Student: Which surface does this nanobody cover on its target, an exonuclease domain-containing protein from Bacilli? Here are the sequences.

Target: MNFVAIDFETANPKRYSACSLALTVVKNNQIADQFYSLIKPDTDFSWRNIQVHGITEKQVQNAPSFPELWPHIQNFFTPNNLIVAHNASFDSSVLLKTLEHYD

Starting nanobody: DVQLVESGGGLVNPGGSLRLSCAASGRTVSDYAMGWFRQAPGKEREFVVAISRNGITFDAVSLEGRFTISRDNAKNTVYLQINSLRPEDTAVYYCASAGSKALLIYQPEDKFDYWGQGTLVTVSS

Computed backbone of the complex, before any changes:
């Protein structure tokens, strides 16, 4: 089975506030590749979100913004890849709202 | 056993340039994210610049592009080119290597599992 697993963390409840992204590429039921980066959102961090994932505003101060990151990762999202999210509704919403937010 | 050994530190004049080296053994530097960090006296260690396994680099914005990472795969060595040196650049500079072969563009310090002992750069005032 071939797919790309997506796992976002967000700085606050807004769906375009991604502050980290992990991708796992699975080919023939084996991990073929992995990606990770912190993301500097253009929004504030909520204490509740920090308690869940541990990512702080200080930790992302030098991280790329999502538009800076996208050109390097967009090939993971080709039409031939099945996309599987850790939480499908949440991660799909984060991706789409983030792309919409930055065009 | 993975080892990273920094060299090239020393005393330099303001406005000068310096190239630090990080010789790696026990792994191939082009398979992992590599980074440079620094720690000034009395301060927390801070991120300087990193290079992903596929050559993507990101540097700390506050350093105004004065720090460039590169690597020489034939020598299994990573470099830090420091230009326009300032007294506030005085620090111990550490080379670090990621714990996994994942494509890592920007990651927190705790994702780097292997560290050198550091090399001191002193910029005269």
């Amino acid at each position: 089975m071939n797919f790309v697993a997506i796992d976002f963390e967000t700085a606050n409840p807004k769906r375009y506030s991604a502050c980290s992204l992990a991708l796992t590429v699975v080919k023939n039921n084996q991990i073929a590749d992995q990606f990770y980066s912190l993301i500097k959102p253009d929004t504030d961090f909520s204490w509740r979100n920090i308690q869940v994932h541990g990512i702080t505003e200080k930790q992302v101060q030098n991280a790329p913004s999502f538009p800076e990151l996208w050109p390097h990762i967009q090939n993971f999202f080709t039409p031939n890849n099945l996309i599987v999210a850790h939480n499908a509704s949440f991660d799909s919403s984060v991706l789409l709202k983030t792309l919409e937010h930055y065009d | 056993d993975v080892q990273l050994v920094e060299s090239g530190g020393g005393l330099v004049n303001p406005g000068g340039s310096l190239r630090l080296s990080c010789a790696a053994s026990g792994r191939t530097v082009s398979d992992y994210a590599m980074g440079w960090f620094r720690q000034a006296p009395g301060k927390e260690r801070e991120f300087v610049v990193a290079i992903s396994r596929n050559g993507i680099t990101f540097d700390a914005v506050s350093l105004e592009g004065r720090f460039t990472i590169s690597r020489d795969n034939a020598k299994n060595t990573v470099y830090l080119q420091i230009n326009s040196l300032r007294p506030e650049d005085t620090a111990v500079y550490y080379c670090a290597s990621a714990g996994s072969k994942a494509l890592l563009i920007y990651q927190p310090e705790d994702k780097f599992d292997y560290w050198g002992q550091g090399t001191l750069v002193t910029v005269s005032s």

Tutor: It covers the target's strand from Asp33 to Leu38, the loop from Asn62 to Pro64, and a helical face bearing Leu69, His72 and Phe76. The nanobody's CDR3 runs along the strand, pairing backbone to backbone, with CDR2 and some framework residues alongside. Numbering is sequential along each chain, not by an antibody scheme. All structures and binding outcomes here are computed, and none comes from an experiment.

Student: What does Pro108→Asp do in the nanobody's CDR3?

Tutor: Predicted binding is greatly reduced. Pro108 rests against the target's Leu38, whereas the aspartate variant cannot be placed reliably on the target. A charge probably suits that nonpolar neighbour poorly, and the loop also loses proline's backbone constraint.

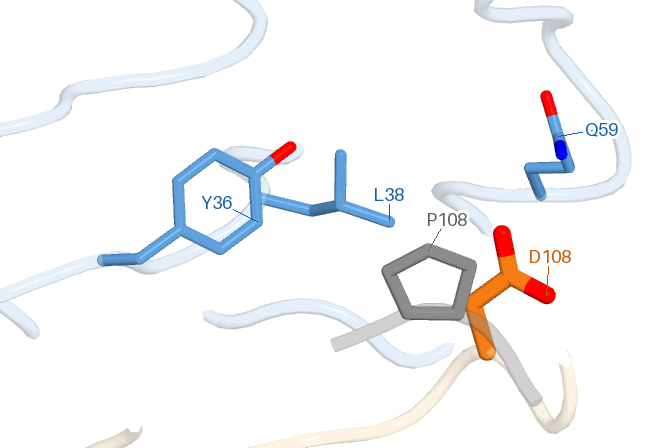
Pro108→Asp is overlaid on the earlier design's pose near Tyr36, Leu38 and Gln59, with the old side chain gray, the new one orange and target residues blue. Dashes in these pictures mark polar contacts in a single prediction; some don't hold up in repeat predictions, and the text doesn't count them.

Student: And Phe58→Trp, in CDR2?

Tutor: This variant is predicted to bind more tightly and becomes the working design. Phenylalanine touches the target's Pro64. Tryptophan keeps that contact, reaches Ala63 and Glu68, and hydrogen-bonds to the backbone of Asn62. Its broader ring or its ability to donate a hydrogen bond could account for the gain.

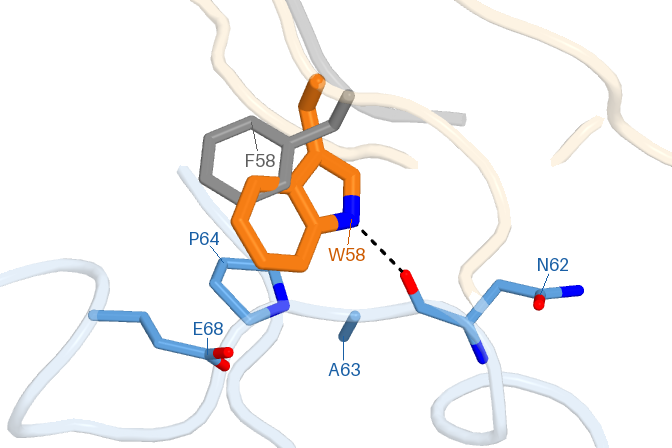
Phe58→Trp is shown with the target's Asn62, Ala63, Pro64 and Glu68.

Student: How does Tyr106→Glu fare in CDR3?

Tutor: It ranks far lower than the working design. Tyr106 lies against the target's Leu38, Asn62, Ala63 and Pro64, while its backbone hydrogen-bonds to Ser37 and the Leu38 backbone. Glutamate yields no trustworthy complex, plausibly because a flexible, charged side chain cannot stand in for a ring bridging strand and loop.

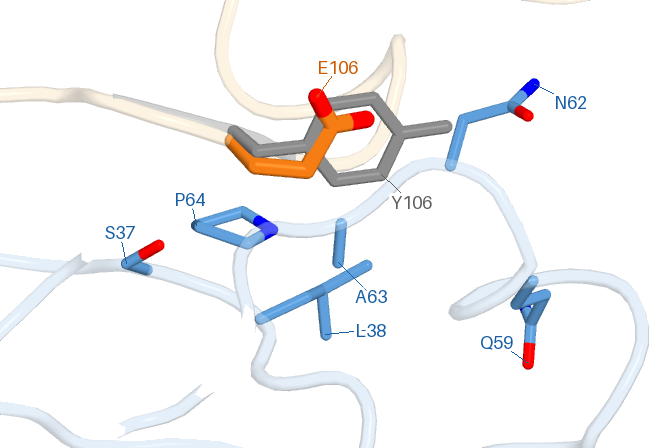
Tyr106→Glu appears among the target's Ser37, Leu38, Gln59, Asn62, Ala63 and Pro64.

Student: What about Tyr106→Val?

Tutor: It is predicted to bind much more weakly. Valine preserves the backbone hydrogen bonds and still meets Leu38, Ala63 and Pro64, but misses Asn62. Elsewhere, the nanobody's Ile105 loses the target's Leu69, and its Val61 gains a backbone hydrogen bond to Asn62. Valine seems too small to fill the ring's space.

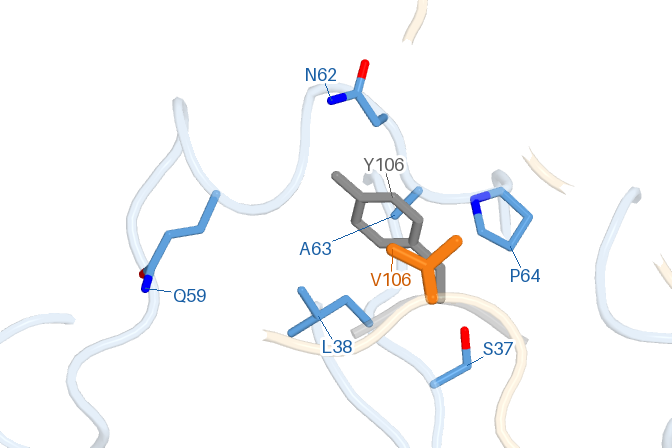
Tyr106→Val is drawn with the target's Ser37, Leu38, Gln59, Asn62, Ala63 and Pro64.

Student: What happens with Arg53→Pro in CDR2?

Tutor: Predicted binding falls sharply. Arg53 forms a salt bridge with the target's Asp33 at one end of the strand, and with proline the binding position becomes uncertain. Losing the charge pair is a likely cause, although proline might also distort CDR2.

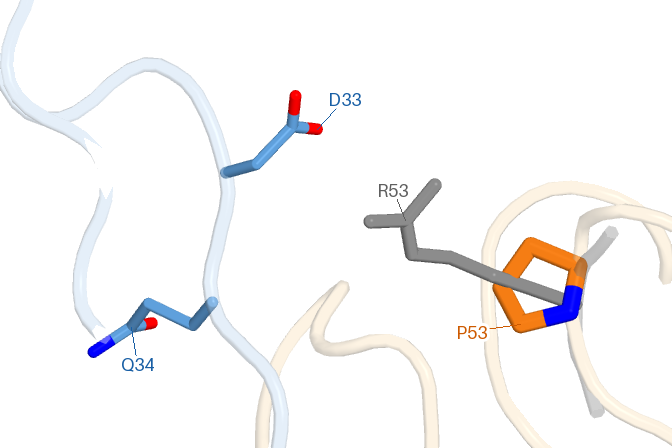
Arg53→Pro is shown beside the target's Asp33 and Gln34.

Student: And Trp58→Gln?

Tutor: It ranks higher, so Gln58 is carried forward in the working design. Glutamine gives up tryptophan's contacts with Ala63 and Glu68 but retains Pro64 and the hydrogen bond to the Asn62 backbone. The nanobody's Val61 also gains a backbone hydrogen bond to Asn62, while its Gln107 leaves the target's Tyr36. Bulk appears unnecessary here, and a slimmer side chain may let CDR2 settle against the loop.

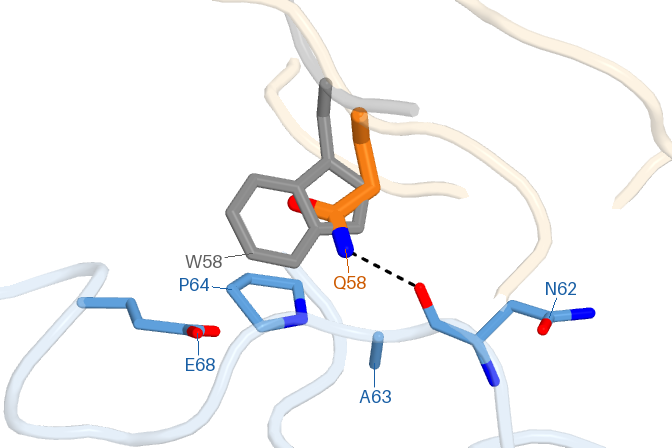
Trp58→Gln appears with the target's Asn62, Ala63, Pro64 and Glu68.

Student: What comes of Pro108→Ile?

Tutor: The variant ranks far lower. Proline's contact with Leu38 gives way to a complex too uncertain to interpret. Since nonpolar isoleucine fares badly just as aspartate does, charge cannot be the whole explanation. Proline's ring may hold CDR3 in the shape that fits the strand.

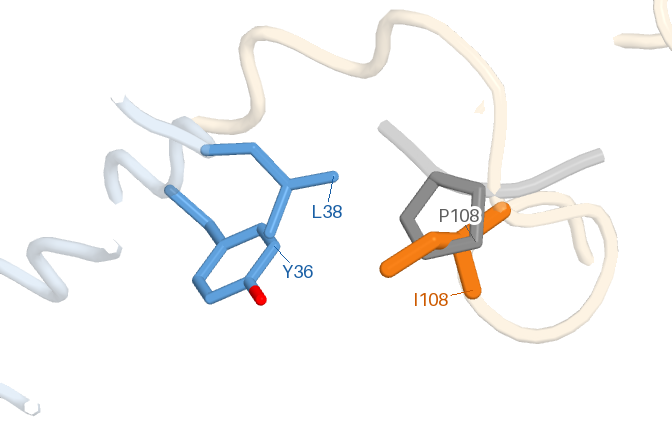
Pro108→Ile is drawn near the target's Tyr36 and Leu38.

Student: How does Gln58→Ile compare?

Tutor: Predicted binding is essentially unchanged, and the working design keeps glutamine. Isoleucine still touches Pro64 but cannot make the side-chain hydrogen bond to Asn62, so that bond looks dispensable. Both residues are smaller than the aromatic ones at this position, which hints that fit matters more than polarity.

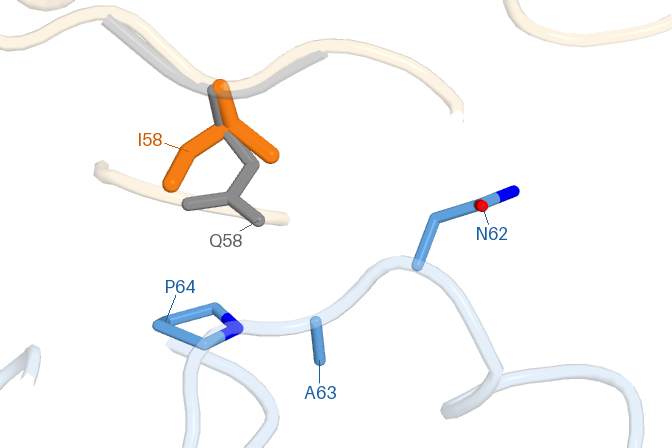
Gln58→Ile is shown with the target's Asn62, Ala63 and Pro64.

Student: What about Ala102→Ser in CDR3?

Tutor: It is predicted to bind far more weakly. Alanine sits against the target's Gln34, and serine keeps that contact while adding a hydrogen bond to the same residue. These contacts do not explain the drop. One possibility is that the hydroxyl gives up more in leaving water than the new bond repays.

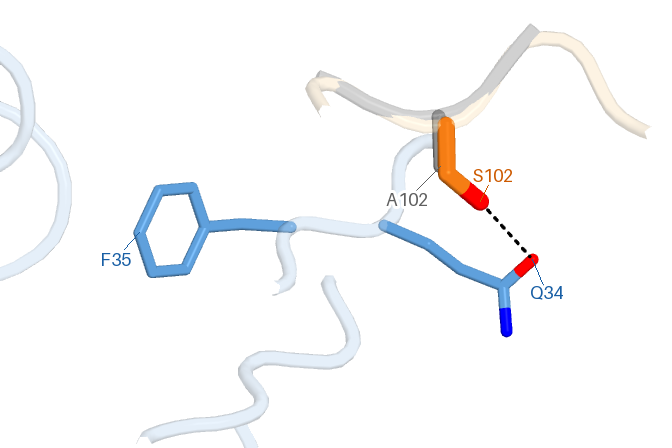
Ala102→Ser appears beside the target's Gln34 and Phe35.

Student: And Asp59→Ser in CDR2?

Tutor: It ranks about level with the working design, which retains aspartate. Either side chain only grazes the target's Asn62, so the negative charge probably contributes little at this edge of the interface.

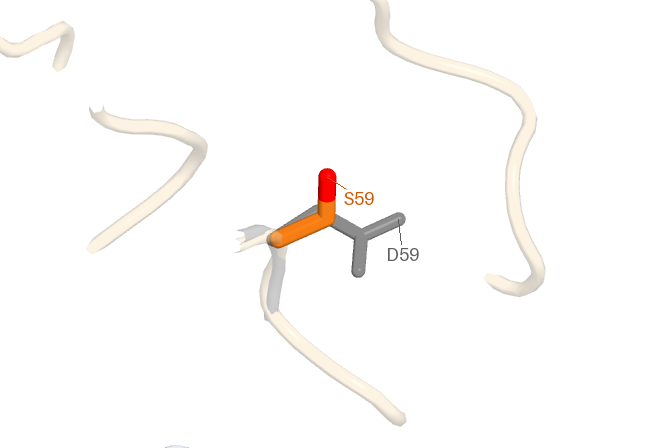
Asp59→Ser is shown with no target residue near enough to be drawn.

Student: What does Arg53→His do?

Tutor: Predicted binding is severely reduced. The model no longer finds a dependable arrangement for the two proteins. Histidine is shorter than arginine and mostly uncharged at neutral pH, so it is probably a poor salt-bridge partner for Asp33.

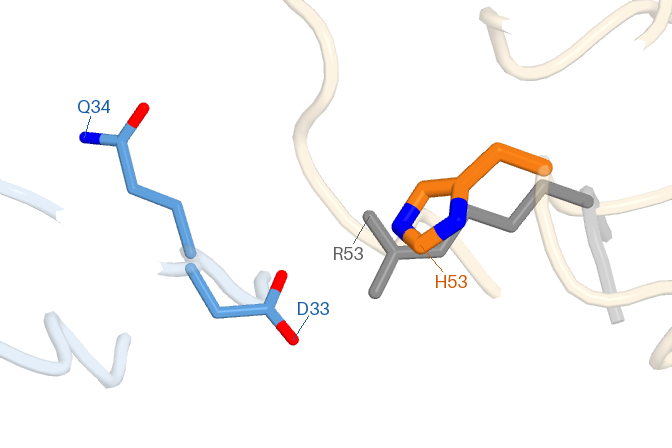
Arg53→His is drawn with the target's Asp33 and Gln34.

Student: And Arg53→Gly?

Tutor: This also ranks far lower. Glycine has no side chain to offer Asp33, and the docking is again uncertain. Proline, histidine and glycine affect a backbone very differently, so their shared lack of a long, positive side chain is the simplest explanation.

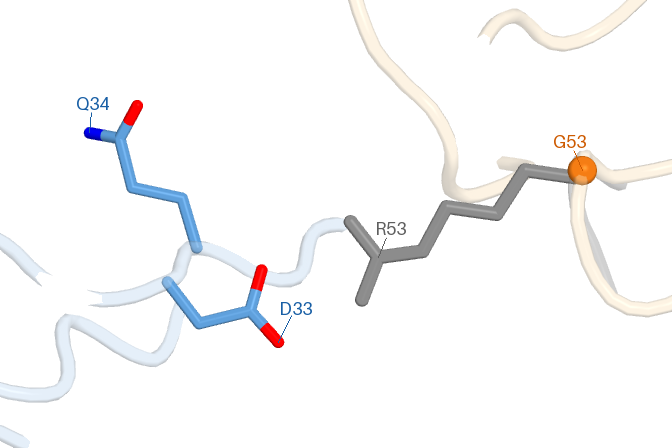
Arg53→Gly is overlaid on the earlier design's pose beside the target's Asp33 and Gln34.

Student: How does Ile105→Gln fare in CDR3?

Tutor: Much weaker binding is predicted. Ile105 nestles among the target's Phe35, Leu69 and His72, between strand and helix, and its backbone pairs with that of Tyr36. With glutamine, no reliable placement emerges. A polar amide is likely to be unwelcome in this largely hydrophobic groove.

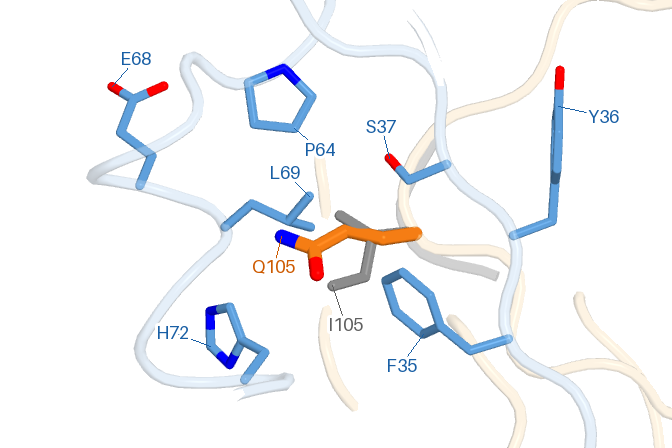
Ile105→Gln appears among the target's Phe35, Tyr36, Ser37, Pro64, Glu68, Leu69 and His72.

Student: What about its neighbour, Leu104→Arg?

Tutor: The variant ranks lower. Leucine lies against the target's Tyr36, which arginine merely brushes. The nanobody's Gln107 regains contact with Tyr36, evidently without making up the difference. Arginine can stack on aromatic rings, but a compact hydrophobic side chain seems to cover this one better.

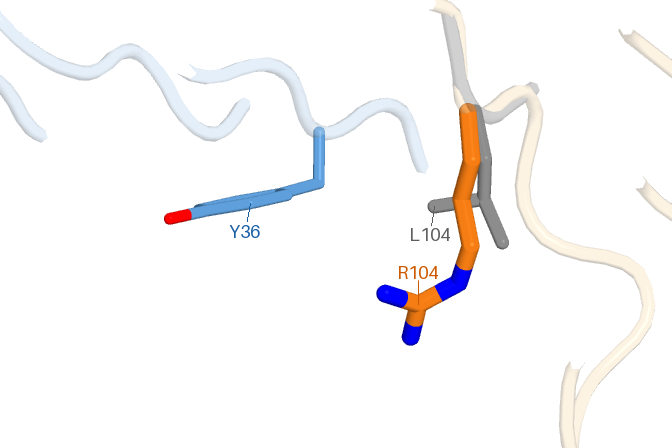
Leu104→Arg is shown beside the target's Tyr36.

Student: What happens with Ala102→Thr?

Tutor: Predicted binding is reduced, though less than with serine. Threonine keeps alanine's contact with Gln34, hydrogen-bonds to it and also reaches Phe35. That extra nonpolar contact may soften the cost of a hydroxyl. Size alone cannot be the problem, since threonine is larger than serine.

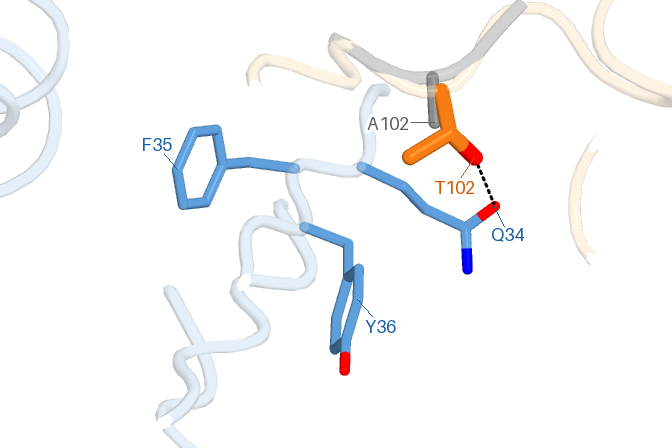
Ala102→Thr is drawn with the target's Gln34, Phe35 and Tyr36.

Student: And Leu104→Asp?

Tutor: It ranks far lower. Where leucine covers Tyr36, aspartate touches Phe35 and pairs with the Tyr36 backbone. The nanobody's Ala102 and Gln107 also gain hydrogen bonds to that backbone, while its Leu103 loses Phe35 and its backbone bonds to Gln34 and Tyr36. This suggests that CDR3 slips out of its original alignment with the strand. Neither charged replacement appears to supply leucine's nonpolar cover.

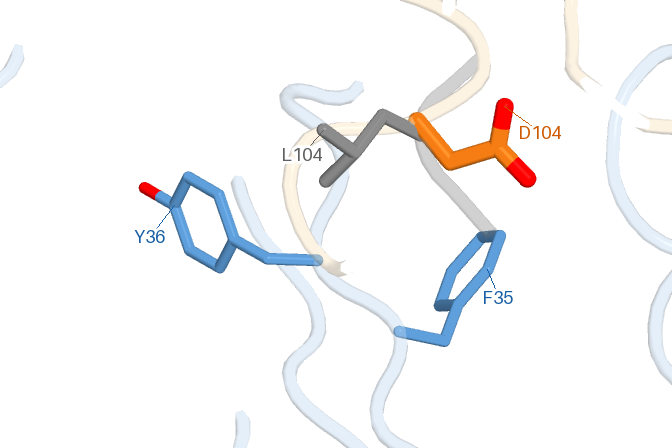
Leu104→Asp appears with the target's Phe35 and Tyr36.

Student: What does Tyr106→Leu do?

Tutor: It is predicted to bind much more weakly. Leucine reaches Asn62, Ala63 and Pro64 but loses the Leu38 contact and the backbone hydrogen bonds to Ser37 and Leu38, while the nanobody's Gln107 picks up Tyr36. Valine holds the strand and misses part of the loop, whereas leucine does the reverse. Tyrosine's ring seems able to span both.

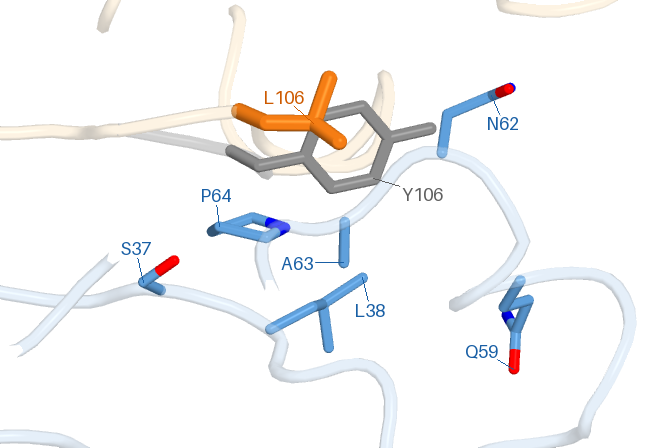
Tyr106→Leu is shown among the target's Ser37, Leu38, Gln59, Asn62, Ala63 and Pro64.

Student: How about Leu103→Gln in CDR3?

Tutor: Predicted binding is reduced. Glutamine keeps leucine's backbone bonds to Gln34 and Tyr36 and its contact with Phe35, but loses the target's Phe76. The nanobody's Ile105 also trades His72 for Ser37. With the strand pairing intact, poorer hydrophobic contact with the helix is the likely cost.

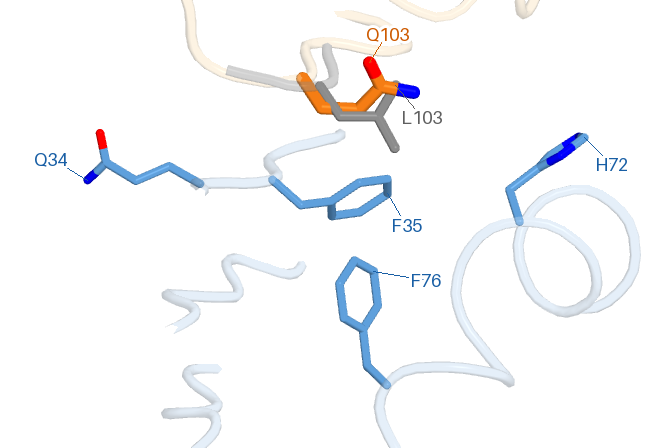
Leu103→Gln is drawn with the target's Gln34, Phe35, His72 and Phe76.

Student: Which design comes out best overall?

Tutor: It is the working design carrying Phe58→Gln, reached by way of tryptophan. With that single difference it ranks far higher than the starting nanobody, and its interface is predicted with confidence.

Best design: DVQLVESGGGLVNPGGSLRLSCAASGRTVSDYAMGWFRQAPGKEREFVVAISRNGITQDAVSLEGRFTISRDNAKNTVYLQINSLRPEDTAVYYCASAGSKALLIYQPEDKFDYWGQGTLVTVSS

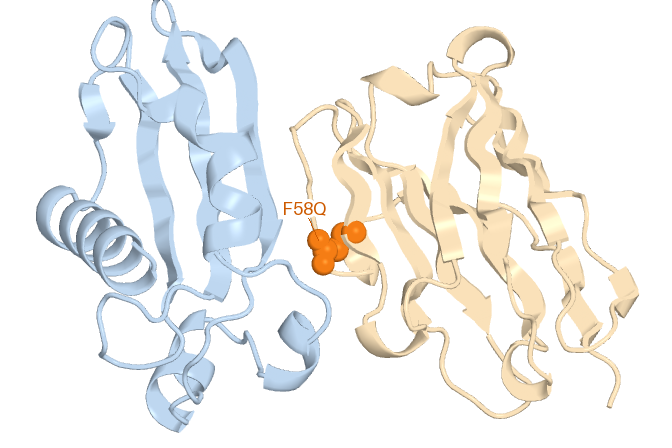
The whole final complex is shown with the target pale blue, the nanobody pale orange and the side chain that differs from the start as orange spheres.

Student: So what does this target want from a binder?

Tutor: The predictions favor a CDR3 that pairs with the target's backbone at Gln34, Tyr36 and Leu38 and presents nonpolar side chains along it. On the nanobody, that means Leu103 against the target's Phe35 and Phe76, Leu104 over Tyr36, and Ile105 in the groove between strand and helix. Tyr106 supplies a ring linking the strand to the target's loop, flanked by small, nonpolar Ala102 and rigid Pro108.

In CDR2, they favor the long, positive Arg53 opposite the target's Asp33, and a medium-sized residue at position 58 against Pro64, with glutamine and isoleucine about equal. Position 59 accepts aspartate or serine. They argue against polar or charged replacements at positions 102 to 105, smaller side chains at 106, and giving up Arg53 or Pro108. An added hydrogen bond is not in itself a sign of tighter predicted binding.